Client: My target is a phage tail protein from Actinomycetes, possibly a single domain of it, with this sequence: MTAVANSTFTAAQFNQYVRDNLNETAPALATAAGSYFAADGINSIAERRAVTALELGTGTTTSTTYTDLTGVGANIGPTVTVNTGPAALVIVRCSAENSGGGSARMAYNISGATSLAAADNRGVGFFGVAGGNVNASDVSLWTALNPGSNTFTAKYRVSSGTGTFLSRRIIVMPF

The starting design is a minibinder of 66 residues: SKMEIVFEAIKKFGLLDDEVKAELNKMSYEEAIEVLKSMHAAFKKAGRDDKAEIIRQALKRLGVNV

How does it sit on the target?

Consultant: Every structure and every gain or loss in binding here is a computed prediction, unconfirmed by experiment. The binder's V20, E23 and L24 in helix 2, M27 in the following loop and V35 in helix 3 gather around L56, a loop residue of the target. Nearby, binder E19 and E23 lie against target L54, and E19 forms a salt bridge with target R169.

In helix 3, S38 and A42 rest on target T58, with S38 hydrogen bonding to its backbone. Binder K45 hydrogen bonds to target T70, and binder A46 has a backbone hydrogen bond to target S99. Binder L15 and F43 meet target L166, and F43 also touches target T164. Binder R48 and K51 both form salt bridges with target E97, and K51 adds a hydrogen bond to target N133.

Client: Call the best design so far the template. What happens if it takes F43Y and R48P?

Consultant: This mutant is a far poorer predicted binder. It has no reliable placement on the target, so I can only reason from the old contacts. Tyrosine adds a hydroxyl where F43 lies against target T164 and L166, while proline removes the loop's salt bridge to target E97 and restricts the backbone. Either could be responsible, and neither is kept.

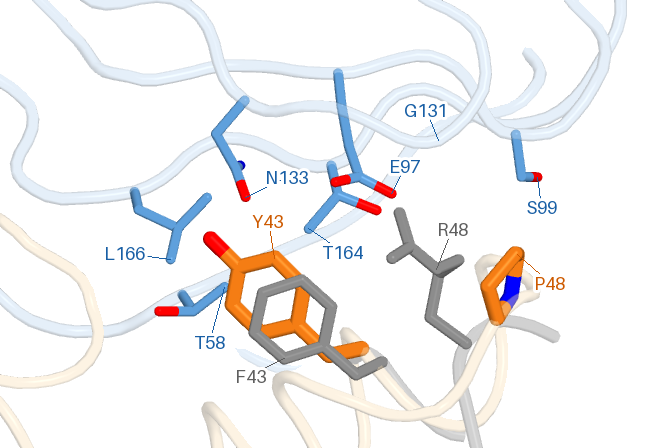
F43Y and R48P laid onto the template's pose, with old side chains in gray, new ones in orange and target residues, including E97, T164 and L166, in blue. These views use one predicted model apiece and draw its polar contacts as dashes; some don't hold up in repeat predictions, and the text doesn't count them.

Client: What about F43Q alone?

Consultant: It is predicted to weaken binding greatly, and the template stays. The phenylalanine ring offers a broad nonpolar face to target L166 and T164, whereas glutamine is polar and flexible. The mutant's pose is uncertain, but the single substitution suggests that this patch needs hydrophobic cover.

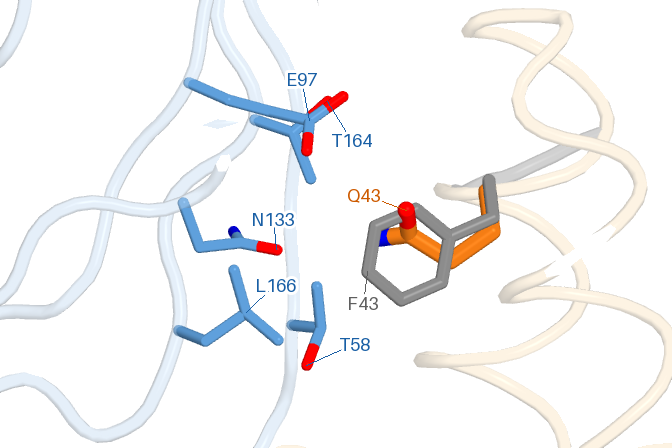
F43Q laid onto the template's pose, near target T58, T164 and L166.

Client: How does D17L fare?

Consultant: Predicted binding is essentially unchanged. D17 sits in a binder loop with no lasting contact to the target, and leucine only grazes target R93. Binder K51 also gains packing against target E97, but these changes bring no clear benefit, so D17 stays.

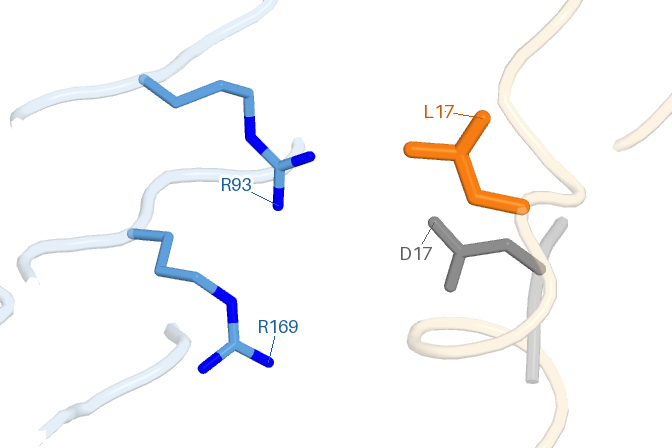
D17L with target R93 and R169.

Client: And A42H together with A46Q?

Consultant: Expect a much weaker binder. In the template, these helix 3 alanines lie close to the target, A42 against T58 and A46 bonded through the backbone to S99. Larger side chains may hold the helix away, though the mutant gives no dependable pose to show it, and the two effects cannot be separated. Both alanines remain.

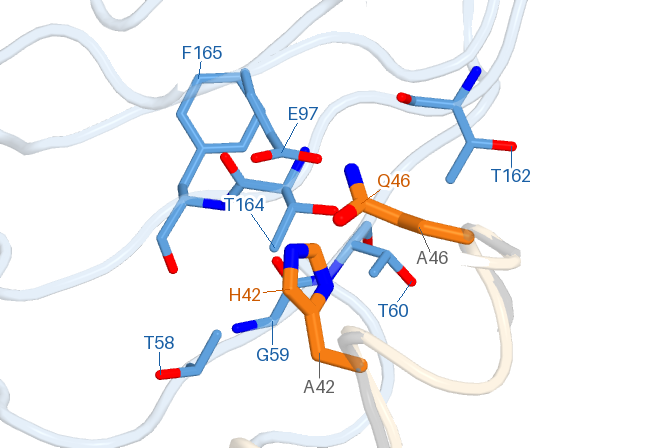
A42H and A46Q laid onto the template's pose, with target T58, T60, E97 and T164.

Client: Suppose L15F is paired with A46L.

Consultant: That pair is predicted to weaken binding sharply and is not carried forward. Loop residue L15 normally touches target L166, and A46 sits by target S99. Both replacements are hydrophobic but bulkier, so crowding is plausible at either site. How this mutant would dock is unclear.

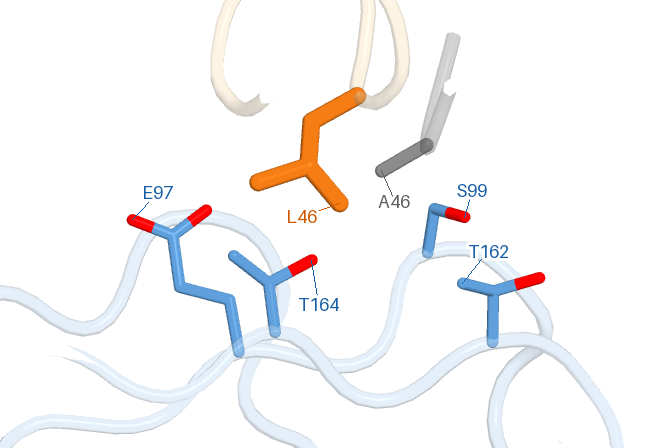
A46L with target E97, S99, T162 and T164.

Client: What does M27K do?

Consultant: It is predicted to strengthen binding, and this mutant becomes the template. The loop methionine lies against target L56, while lysine only brushes it, so the contacts do not explain the gain. Perhaps a charged tip suits a partly exposed position at the rim of the hydrophobic cluster.

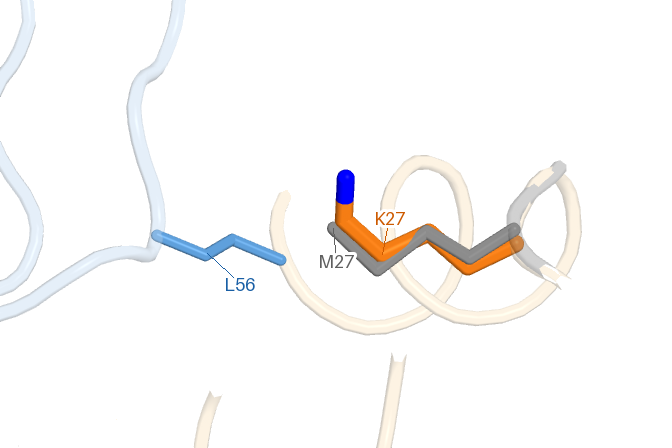
M27K beside target L56.

Client: With K27 in place, how do V20L and R48T turn out?

Consultant: They make a far poorer predicted binder, so the template holds. There, V20 touches target L56, while R48 pairs with target E97, lies against S99 and hydrogen bonds to the backbone of A130. Threonine is uncharged and probably too short to do that work, and leucine might crowd L56. With no trustworthy pose, I cannot single out either substitution.

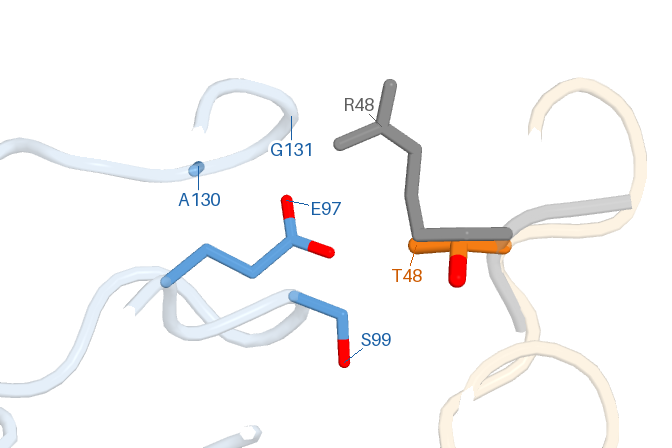
R48T with target E97, S99, A130 and G131.

Client: What comes of F13M with K45T?

Consultant: This mutant is expected to be a stronger binder, and both substitutions enter the template. F13 in helix 1 has no stable target contact, and methionine just reaches target N133. In helix 3, position 45 trades its hydrogen bond to target T70 for packing against target T60, which may suit the compact threonine. Elsewhere, binder K27 settles against target L56, and binder M39 loses contact with target L166. The gain belongs to the pair.

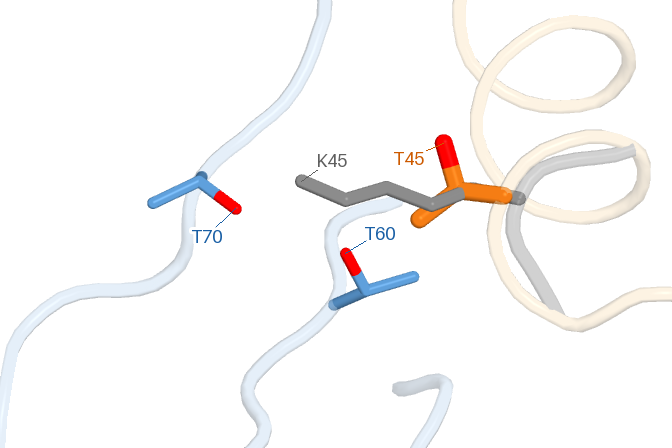
K45T with target T60 and T70.

Client: How about F7K and Y29L?

Consultant: Together they give a better predicted binder, which becomes the template. Position 7 in helix 1 and position 29 in helix 3 make no persistent contact with the target before or after, so the interface offers no explanation. Replacing these aromatic residues may favor the binder's own fold or surface, but that is conjecture.

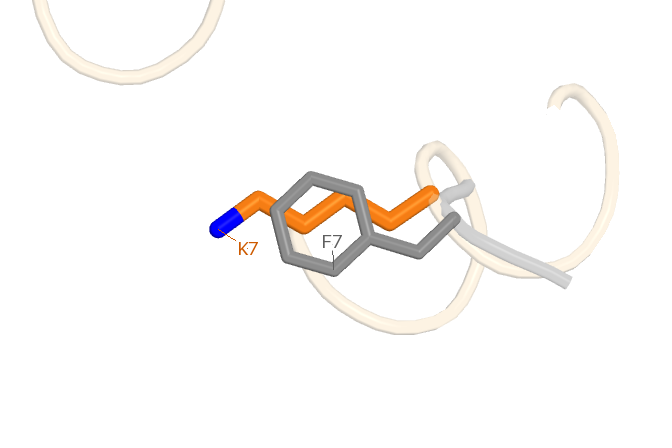
F7K, with no target residue close enough to be drawn.

Client: What is the prediction for E23H plus K51I?

Consultant: Binding is predicted to weaken greatly, and neither is adopted. In the template, E23 lies across target L54 and L56, and K51 in helix 4 forms a salt bridge with target E97. Isoleucine cannot supply that charge, and a histidine ring may fit the leucines less well than a flexible glutamate. Both ideas are tentative, since the mutant has no well-defined pose.

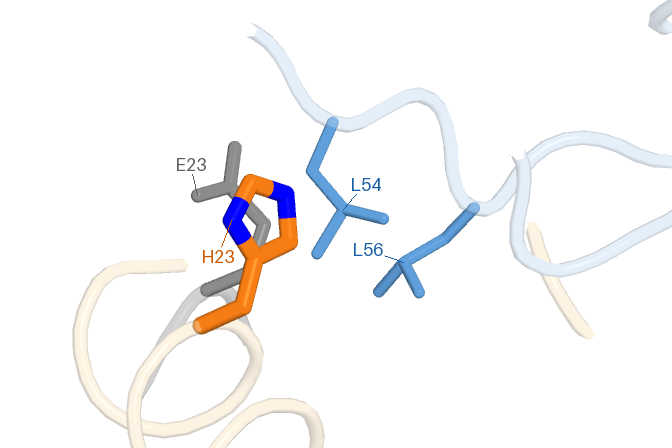
E23H with target L54 and L56.

Client: And if the substitutions are E19W and K27V?

Consultant: The result is a poorer predicted binder, and the template is unchanged. E19 now bridges to both R93 and R169 of the target. Tryptophan gives up those salt bridges and spreads over target T52, L54, R169 and I171. Valine at 27 loses the contact with target L56, while binder K51 gains a hydrogen bond to target N133. The added packing apparently fails to repay what is lost at the two positions.

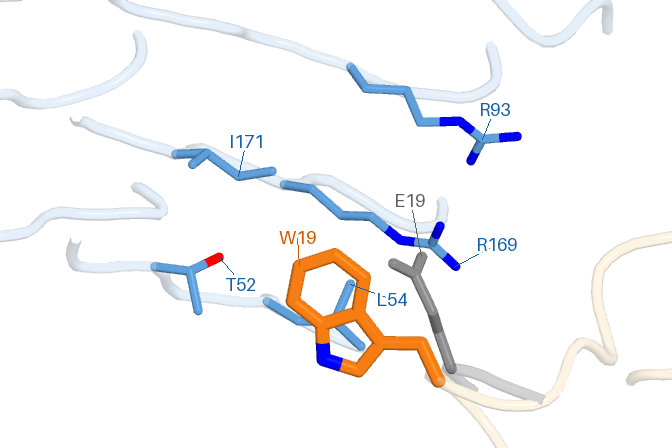
E19W with target T52, L54, R93, R169 and I171.

Client: What about E19D with T45Y?

Consultant: This too is expected to be a weaker binder, so E19 and T45 stay. Aspartate keeps the salt bridge to target R169 and rests against it, but no longer pairs with R93, probably because it is one carbon shorter. Tyrosine at 45 keeps target T60 and adds T162. Both mutants at position 19 lose the R93 bridge, which hints that reach matters as well as charge, although each carries a second substitution.

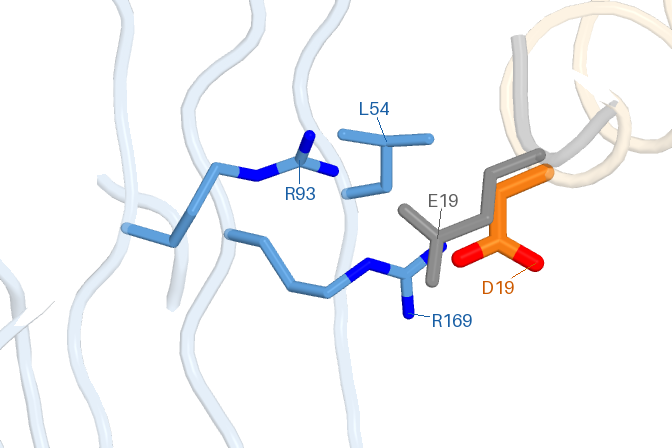
E19D with target L54, R93 and R169.

Client: How does V20L do alongside S38Q?

Consultant: The combination is predicted to weaken binding by a wide margin and is dropped. Leucine at 20 still touches target L56. The small S38 lies on target G57 and T58 and bonds to the T58 backbone, whereas glutamine instead meets target V72 and bonds to its backbone. Binder L24 comes off target L56 and binder T45 off target T60, though K51 gains a hydrogen bond to target N133. The larger side chains seem to disturb the seating of the helices. V20L appears in two much poorer predicted binders, but never alone.

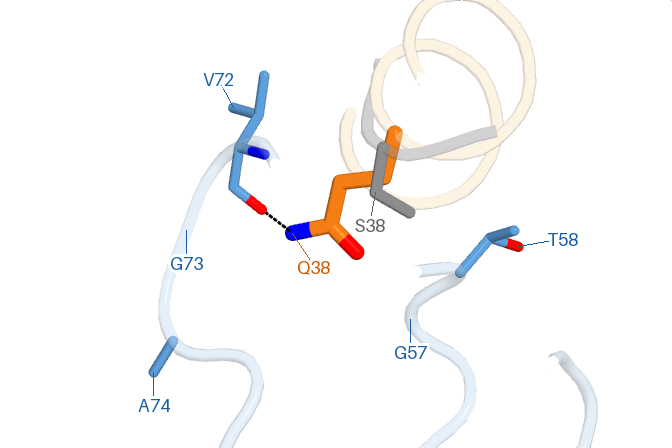
S38Q with target G57, T58, V72 and A74.

Client: What does K51F do by itself?

Consultant: It makes a far poorer predicted binder, and K51 is retained. Phenylalanine cannot form the salt bridge with target E97, and no convincing pose emerges. From this mutant alone, the cause could be either the missing charge or the bulky ring.

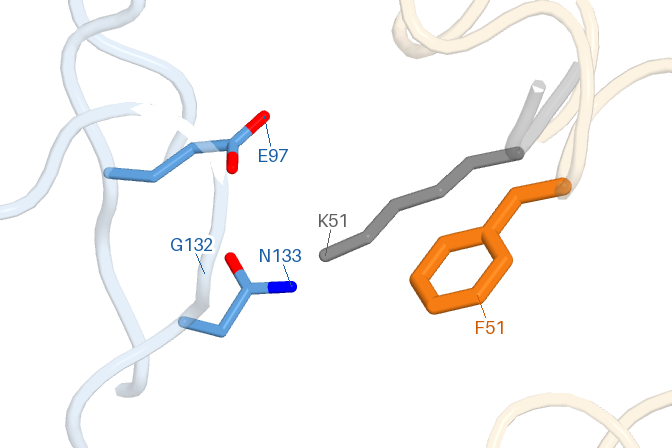
K51F with target E97, G132 and N133.

Client: And K51Q?

Consultant: Again, binding is predicted to weaken greatly, leaving the template as it is. Glutamine is polar, flexible and nearer to lysine in shape, yet this mutant also lacks a reliable pose. Both replacements are neutral, so the likeliest shared cause is the loss of positive charge facing target E97.

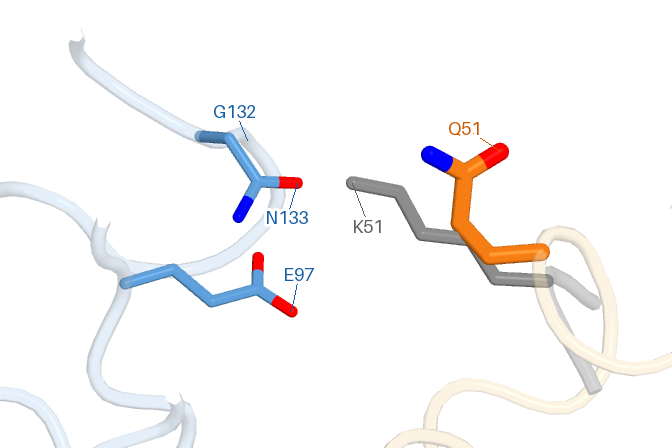
K51Q with target E97, G132 and N133.

Client: What happens with L15F and A46S?

Consultant: This mutant is expected to be a much weaker binder and is set aside. Serine preserves the backbone hydrogen bond to target S99. Position 15 leaves target L166 and makes a backbone hydrogen bond to target N133. Binder F43 also loses L166, and binder S38 no longer packs against target T58. Uncovering L166 is a plausible cause, but L15F always comes with a substitution at 46, so neither can be blamed alone.

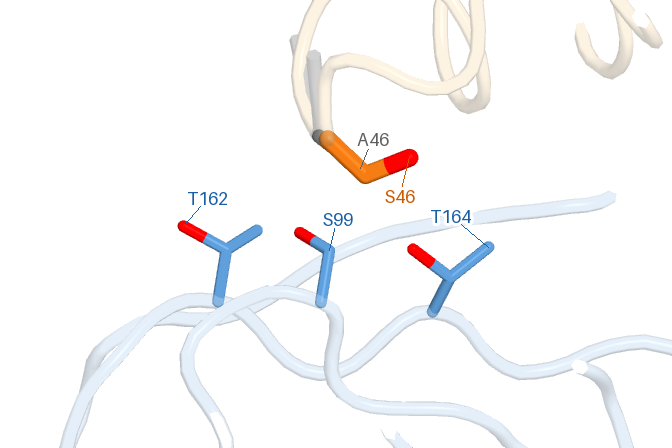
A46S with target S99, T162 and T164.

Client: Which design comes out best overall?

Consultant: The template carrying F7K, F13M, M27K, Y29L and K45T. It is a far better predicted binder than the starting design, and its interface is modelled with confidence. Its sequence is: SKMEIVKEAIKKMGLLDDEVKAELNKKSLEEAIEVLKSMHAAFKTAGRDDKAEIIRQALKRLGVNV

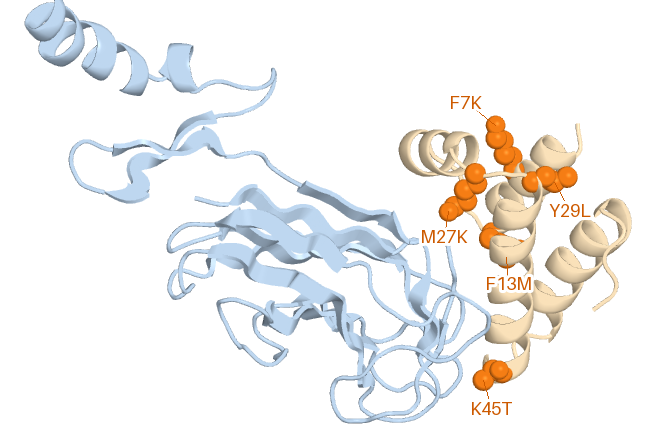
The whole final complex, with the target in pale blue, the binder in pale orange and the side chains that differ from the start as orange spheres.

Client: So what does this target want from a binder?

Consultant: The predictions favor nonpolar cover for two target leucines: L56 by binder V20, L24 and V35, helped by the side chains of E23 and K27, and L166 by binder L15 and F43. They favor matching charges beside these patches, with binder R48 and K51 facing target E97, and a glutamate at 19 reaching target R93 and R169. Along helix 3 they favor small residues, S38, A42, T45 and A46, close to target T58, T60 and S99.

The clearest things to avoid are a neutral residue at 51 and a polar one like glutamine at 43. Paired substitutions also caution against enlarging 15, 20, 38, 42 or 46, or replacing E19 or R48. The predicted gains come from substitutions at the rim or away from the interface, with the central hydrophobic residues and charged partners left in place.